# Minibinder replacements against 4a-hydroxytetrahydrobiopterin dehydratase

A phenylalanine on an exposed strand of 4a-hydroxytetrahydrobiopterin dehydratase offers a binder both a backbone to pair with and a ring to lean against. Its partner here is an 88-residue minibinder. All structures and outcomes below are computed rather than measured, so real binding may differ.

Target sequence: MRNAATGSTKRSIRAETAAGTTATSGDEHVALHEKRCVPCEGGVPPLTADEQAPLLAELNDDWNVVSDHHLERTWGFDDFAAAIEFVNAAGAVCEEQFHHADFDFGWGRAKVTIWTHKIDGLTESDFVLAAKLDQI

Starting binder: SYPRYRFTFDSDEQLDWIFEYLEERVGDSELFRKFREKFEKFKEFMSSGGGDDPEEYHKLKEELIELVQELFREERERRRRRRRRRDG

That phenylalanine is the target's Phe105. The binder's first strand pairs with it and with Phe103, while the binder's first and third helices meet the target helix running from Phe80 to Glu96. Each design makes one or more replacements in the best design so far, initially the starting binder.

## I18Y

Does binding get better or worse with I18Y? Much worse, the prediction says. Ile18, in the binder's first helix, rests against the target's Phe80. With tyrosine there, no reliable bound arrangement emerges, so the new contacts are unknown. The larger, more polar side chain may fit poorly in the space that isoleucine fills.

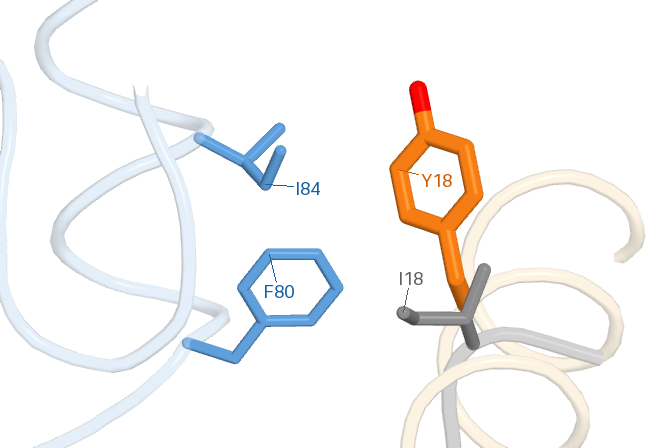
I18Y near the target's Phe80 and Ile84, with the old side chain gray, the new one orange and target residues blue. Dashes in these pictures mark polar contacts in a single prediction; some don't hold up in repeat predictions, and the text doesn't count them.

## Y5I

Does the Y5I design bind less well than the best design so far? Yes, it is predicted to. Tyr5, on the binder's first strand, spans the target's Val87, Phe103 and Phe105, whereas isoleucine reaches only Phe105. The lost hydrophobic coverage probably outweighs gains elsewhere, including a hydrogen bond from binder Tyr21 to target Asn88.

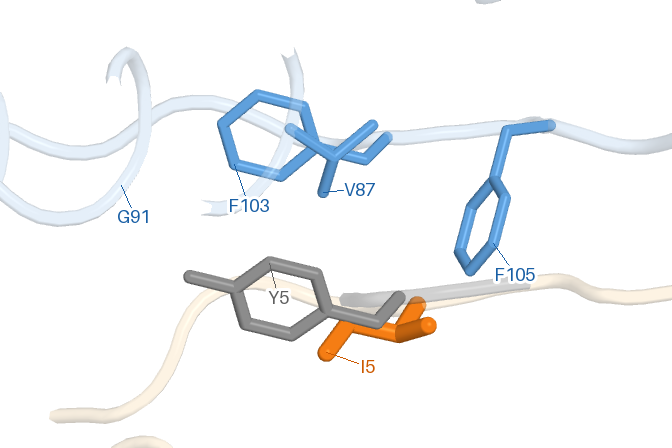
Y5I beside the target's Val87, Gly91, Phe103 and Phe105.

## P3A

Is P3A affinity-enhancing, affinity-reducing or neutral? It is computed to be affinity-enhancing, and it is carried forward. Pro3, early in the binder's first strand, only grazes the target's Ala101. Alanine settles against target Gly91 and Phe103, and its backbone hydrogen-bonds to Glu95. The binder's Ser1 and Tyr2 also bond to that glutamate, and Tyr2 meets target Cys94.

Proline has no backbone NH to donate, and its ring restricts the chain. Removing it plausibly lets this whole end of the binder lie against the target.

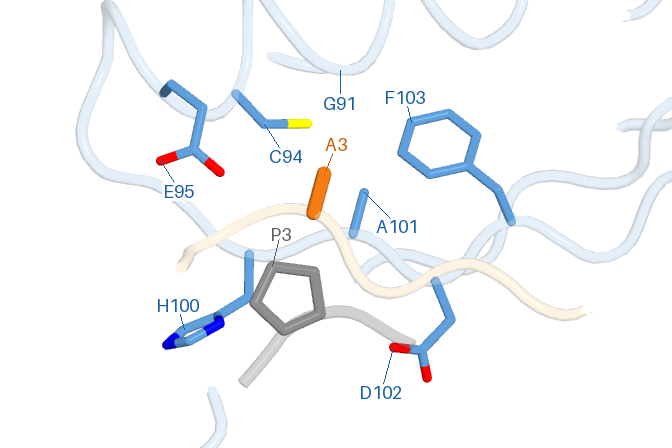
P3A among target residues including Gly91, Glu95, Ala101 and Phe103.

## Y2H, R4N, L60Q and E66N

Are Y2H, R4N, L60Q and E66N together likely to strengthen binding? Yes, according to the prediction, and all four are kept.

In the binder's opening loop, His2 retains tyrosine's contacts with the target's Cys94, Glu95, Phe98, His99 and Ala101, but not His100. Binder Asn4 pairs with the backbone of target Ala101 and Phe103, just as arginine does. Positions 60 and 66, in the binder's third helix, make no lasting target contact before or after, and binder Ala3 loses touch with target Gly91. These contacts do not explain the gain, and no single replacement can take the credit.

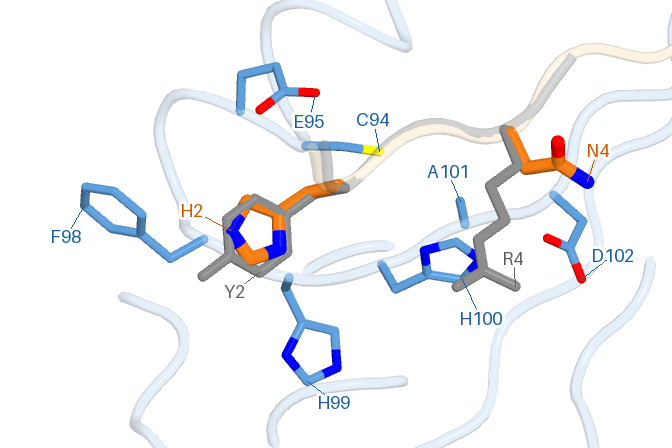
Y2H and R4N beside target residues including Cys94, Glu95, Phe98 and Asp102.

## R76F

Is it true that R76F makes a weaker binder? No, modelled binding becomes stronger, and this is now the best design so far. Arg76, in the binder's third helix, lies against the target's Asn88. Phenylalanine keeps that contact and adds Ile84 and Val87, whose nonpolar side chains probably suit the ring. Elsewhere, binder Asn4 gains a hydrogen bond to target Asp102, and binder Arg79 and Arg80 reach target Asn88 and Ala92, respectively.

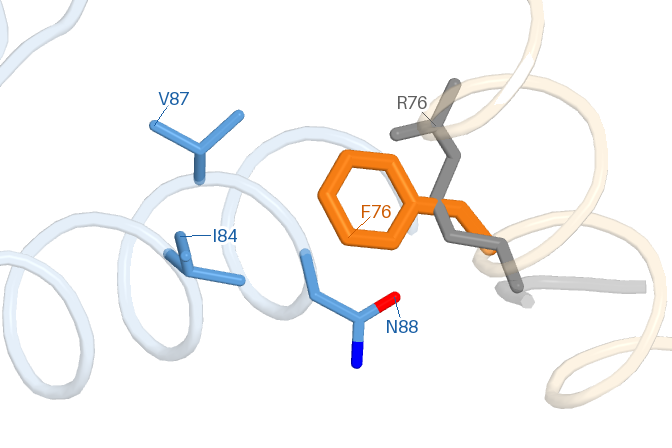
R76F beside the target's Ile84, Val87 and Asn88.

## Q14E, F72L, F76I and R80V

With Q14E, F72L, F76I and R80V, would the binder hold on more firmly? No, its predicted hold is far weaker.

In the binder's first helix, Glu14 keeps the target's Trp107 but loses Phe80. In the third, Leu72 still meets target Ile84 and Phe105, Ile76 gives up target Ile84 and Val87, and Val80 touches target Glu95 as well as Ala92. Thinner hydrophobic packing may be responsible, but this design cannot separate the four effects.

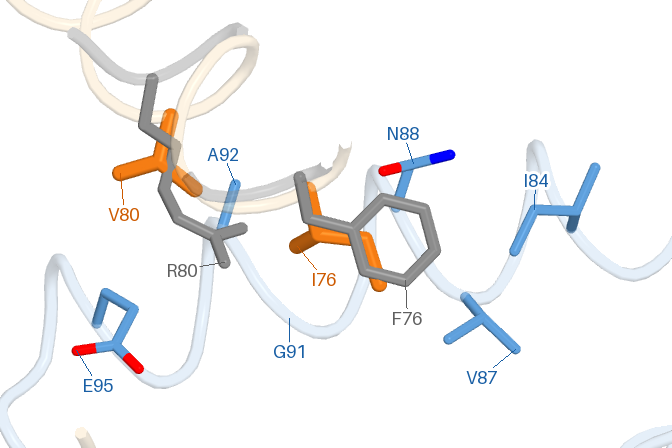
F76I and R80V beside target residues including Ile84, Val87, Ala92 and Glu95.

## F76H

Can you tell whether binding to the target improves or declines with F76H? It declines sharply, as modelled. Histidine hydrogen-bonds to the target's Asn88 but lacks phenylalanine's contacts with Ile84 and Val87. The salt bridge from binder Arg79 to target Glu85 also disappears. A polar ring seems a poor substitute beside these hydrophobic residues, even with a new hydrogen bond.

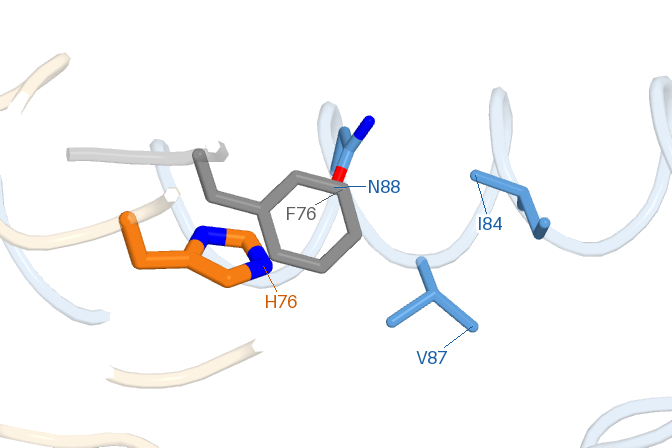
F76H with the target's Ile84, Val87 and Asn88.

## E55R

Does the E55R design bind less well than the best design so far? No, it is expected to bind about as well, and Glu55 stays. Neither side chain at this position in the binder's third helix makes sustained contact with the target, which probably explains why reversing the charge matters so little.

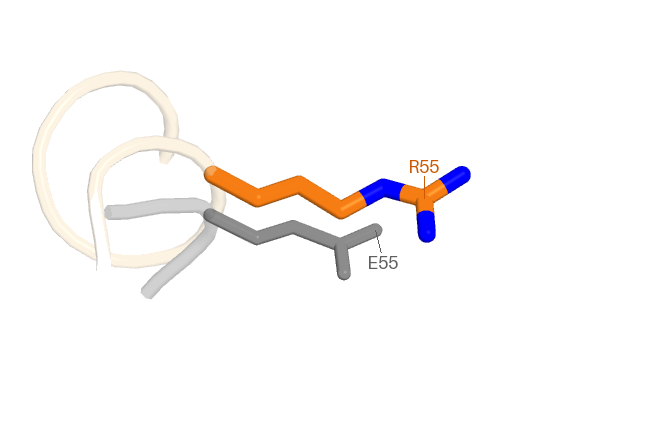
E55R, with no target residue close enough to be drawn.

## R80K

Should R80K be classed as raising affinity, lowering it or leaving it alone? It lowers predicted affinity. The binder's Arg80 leans on the target's Ala92, while lysine finds no stable partner. The backbone hydrogen bond from binder Ala3 to target Glu95 is lost too. Both side chains are positive, so packing appears to matter here in a way that charge cannot replace.

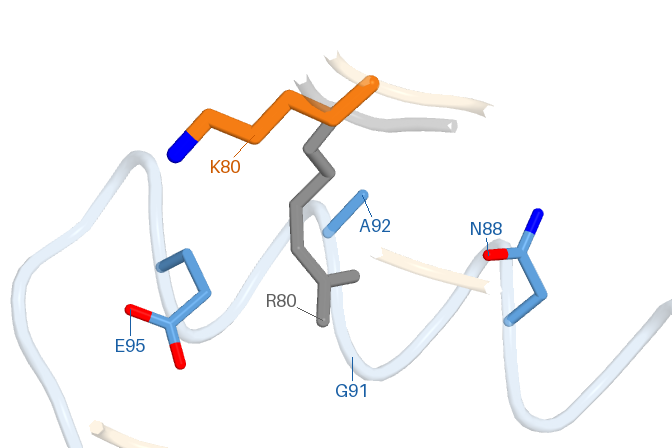
R80K near the target's Asn88, Gly91, Ala92 and Glu95.

## R6Y

Is R6Y likely to strengthen binding? No, its computed effect is about neutral, and Arg6 is retained. Both residues pair with the backbone of the target's Phe103 and Phe105 and touch Asp104. Tyrosine also reaches target Asp102, while binder Asn4 shifts its packing from that residue to target His100. This strand position may contribute mainly through its backbone.

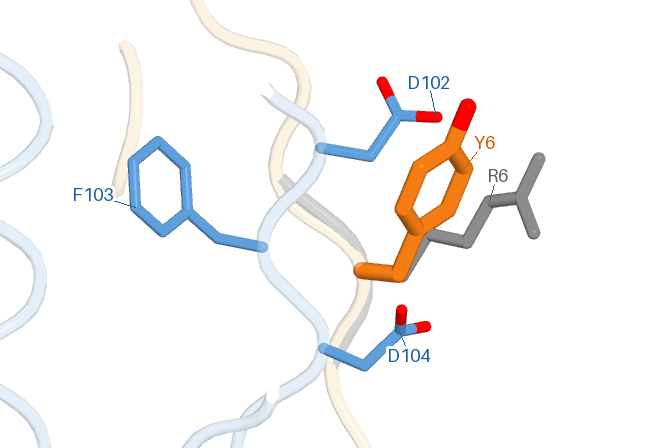
R6Y alongside the target's Asp102, Phe103 and Asp104.

## A3G

A3G makes a weaker binder: true or false? True, in the prediction. Glycine gives up alanine's contact with the target's Phe103 and its backbone bond to Glu95, and merely brushes His100 and Ala101. The binder's neighbouring His2 also comes away from target Cys94, Phe98 and His99. Losing the methyl group and adding flexibility probably loosens this end of the chain.

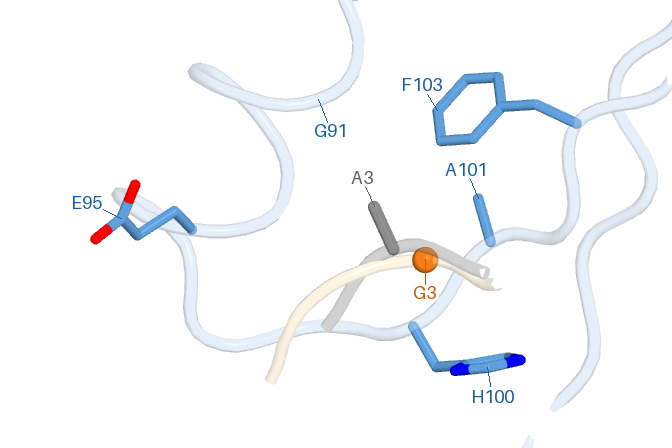
A3G near target residues including Glu95, His100, Ala101 and Phe103.

## H2V and I18Y

Would a binder carrying H2V and I18Y grip the target more firmly? No, it is expected to grip much less firmly. Val2 preserves most of histidine's contacts, though its backbone bonds to the target's His100 instead of Glu95. Tyr18 keeps target Phe80 and adds Trp107, while binder Gln14 loses touch with that Phe80 and binder Ala3 and Asn4 lose hydrogen bonds.

The contacts alone hardly explain so large a drop. I18Y is the likelier cause, given its earlier result alone, but H2V is not tested separately.

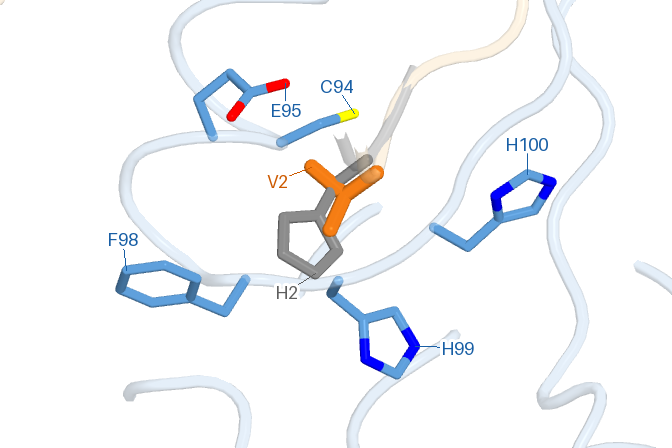
H2V beside the target's Cys94, Glu95, Phe98, His99 and His100.

## F72V

Does binding get stronger or weaker with F72V? It is predicted to get weaker. Valine, like phenylalanine at this position in the binder's third helix, touches the target's Ile84 and Phe105, but it probably fills the space less completely. Binder Trp17 also loses contact with target Ile84, and binder Arg79 with target Asn88, suggesting that the ring supports the surrounding interface.

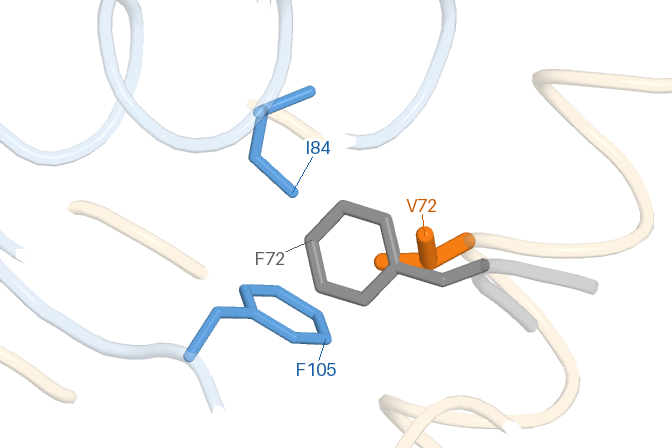
F72V next to the target's Ile84 and Phe105.

## F76N

Does the F76N design bind less well than the best design so far? Yes, its computed binding is much poorer. Phenylalanine lies against the target's Ile84, Val87 and Asn88, whereas asparagine only skims the helix between Asn88 and Glu95. Binder Arg79 also loses its salt bridge to target Glu85. The short polar amide apparently offers little in return for the ring's packing.

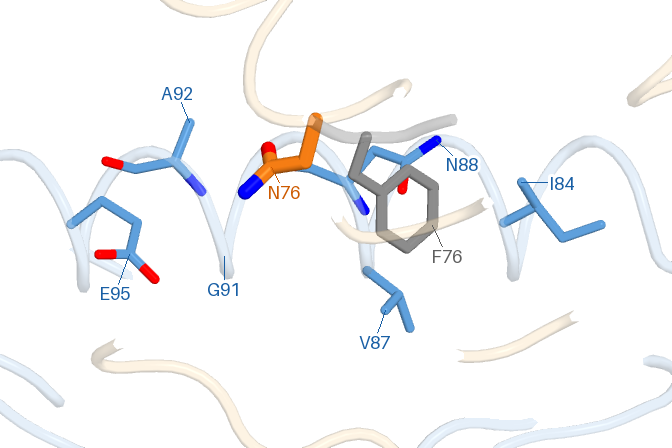
F76N near target residues including Ile84, Val87, Asn88 and Gly91.

## A3Q

Does A3Q count as affinity-enhancing, affinity-reducing or neutral? Affinity-reducing, as modelled. Glutamine keeps the target's Phe103, adds Cys94 and bonds to the backbone of His99, but lacks alanine's backbone bond to Glu95. Meanwhile, binder His2 loses its hold on target Cys94 and Glu95. The longer side chain seems to gain its contacts at its neighbour's expense.

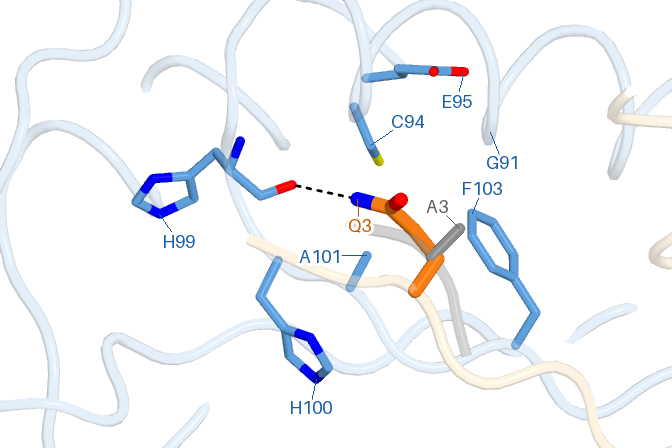
A3Q among target residues including Cys94, Glu95, His99 and Phe103.

## F76I

Is F76I on its own likely to strengthen binding? No, it is predicted to weaken it greatly. Isoleucine touches the target's Asn88 but misses Ile84 and Val87, and binder Arg80 slips off target Ala92. Being hydrophobic is apparently not enough: a side chain that branches close to the backbone may take up room without matching the ring's reach.

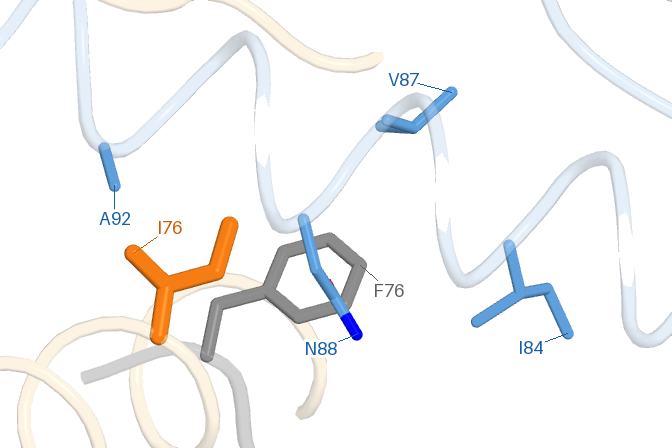
F76I beside the target's Ile84, Val87, Asn88 and Ala92.

## F76K

Is it true that F76K weakens the binder's hold? Yes, by a large computed margin. Lysine loses the ring's contacts with the target's Ile84, Val87 and Asn88, and scarcely reaches Gly91. The binder's Ala3, Asn4 and Arg79 lose polar links as well. A flexible, charged side chain probably finds little to hold on this uncharged patch.

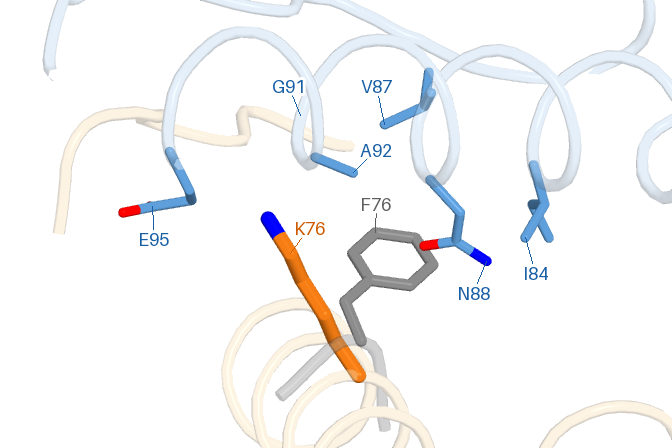
F76K near target residues including Ile84, Val87, Asn88 and Gly91.

## F76A and R80V

Given F76A and R80V together, would the binder hold on more firmly? Yes, its predicted hold is firmer, and both replacements are carried forward.

Ala76 gives up the ring's contacts and sits against the target's Gly91. Val80 keeps arginine's contact with target Ala92 and adds Glu95 and Glu96. Binder Phe7 and Ile18 now reach target Ile84, and binder Tyr5 meets target Phe105, although His2, Ala3 and Asn4 of the binder give up some contacts.

Glycine has no side chain, so a small residue opposite it may let the helices settle together differently. Neither replacement is tested alone, and R80V also appears in a much poorer design containing Ile76, so the gain belongs to the pair.

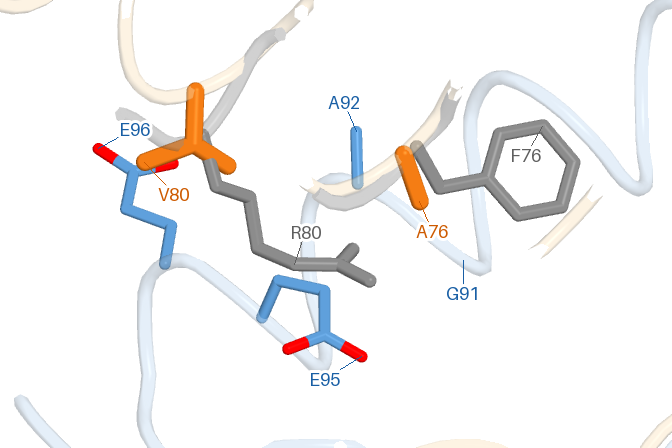
F76A and R80V beside the target's Gly91, Ala92, Glu95 and Glu96, with the old binder laid onto the new pose.

## E77Y

Does binding improve or worsen with E77Y? Neither, by the prediction, so Glu77 remains. This glutamate in the binder's third helix touches the target's Glu95, putting like charges close together. Tyrosine keeps the contact without the charge, and binder His2 regains target His99. The repulsion may cost little, perhaps because water screens it.

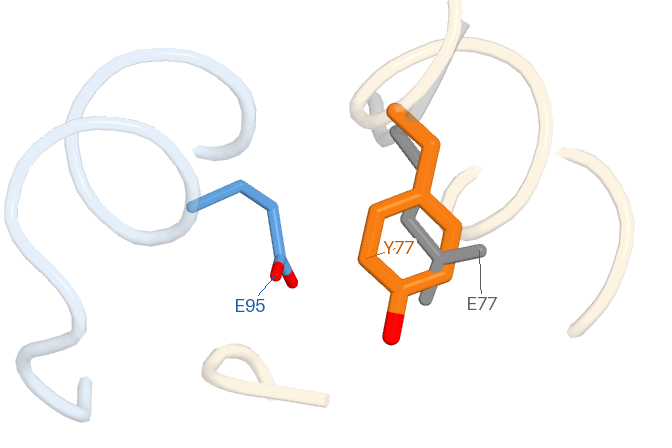
E77Y next to the target's Glu95.

## What this target wants from a binder

The best design overall carries Y2H, P3A, R4N, L60Q, E66N, R76A and R80V relative to the starting binder, and it is predicted to bind far better, with a confidently modelled interface.

Final binder: SHANYRFTFDSDEQLDWIFEYLEERVGDSELFRKFREKFEKFKEFMSSGGGDDPEEYHKQKEELINLVQELFREEAERRVRRRRRRDG

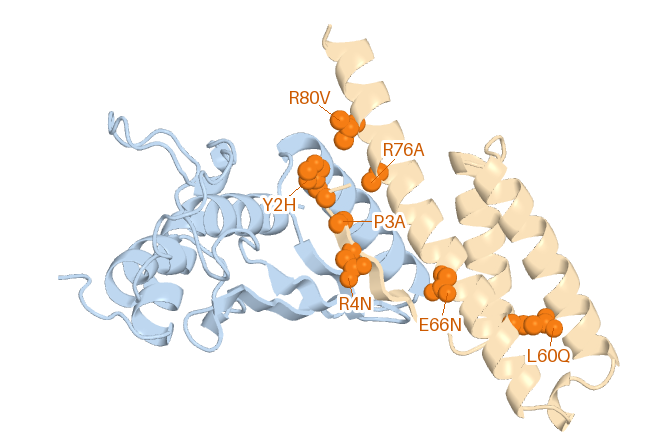
The whole final complex, with the target pale blue, the binder pale orange and the side chains that differ from the start as orange spheres.

The predictions favor a binder strand whose backbone, at positions 4, 6 and 8, pairs with the target's Ala101, Phe103 and Phe105. Binder position 6 accepts arginine or tyrosine, but position 3 prefers alanine to proline, glycine or glutamine. Just ahead of the strand, binder His2 covers the target's Cys94, Glu95 and Phe98.

They also favor well-fitted hydrophobic cover over the target's Phe80, Ile84, Val87, Phe103 and Phe105. The binder supplies it through Tyr5, Phe7, Trp17, Ile18, Tyr21 and Phe72. Replacements to avoid here are smaller branched side chains at 5 and 72, and tyrosine at 18.

Along the target helix, binder positions 76 and 80 are best considered together. With Arg80, the predictions prefer phenylalanine at 76 to arginine, and strongly prefer it to histidine, asparagine, isoleucine or lysine. Lysine is also unfavorable at 80. The most favored combination is small and nonpolar, with Ala76 against the target's Gly91 and Val80 against the target's Ala92, Glu95 and Glu96.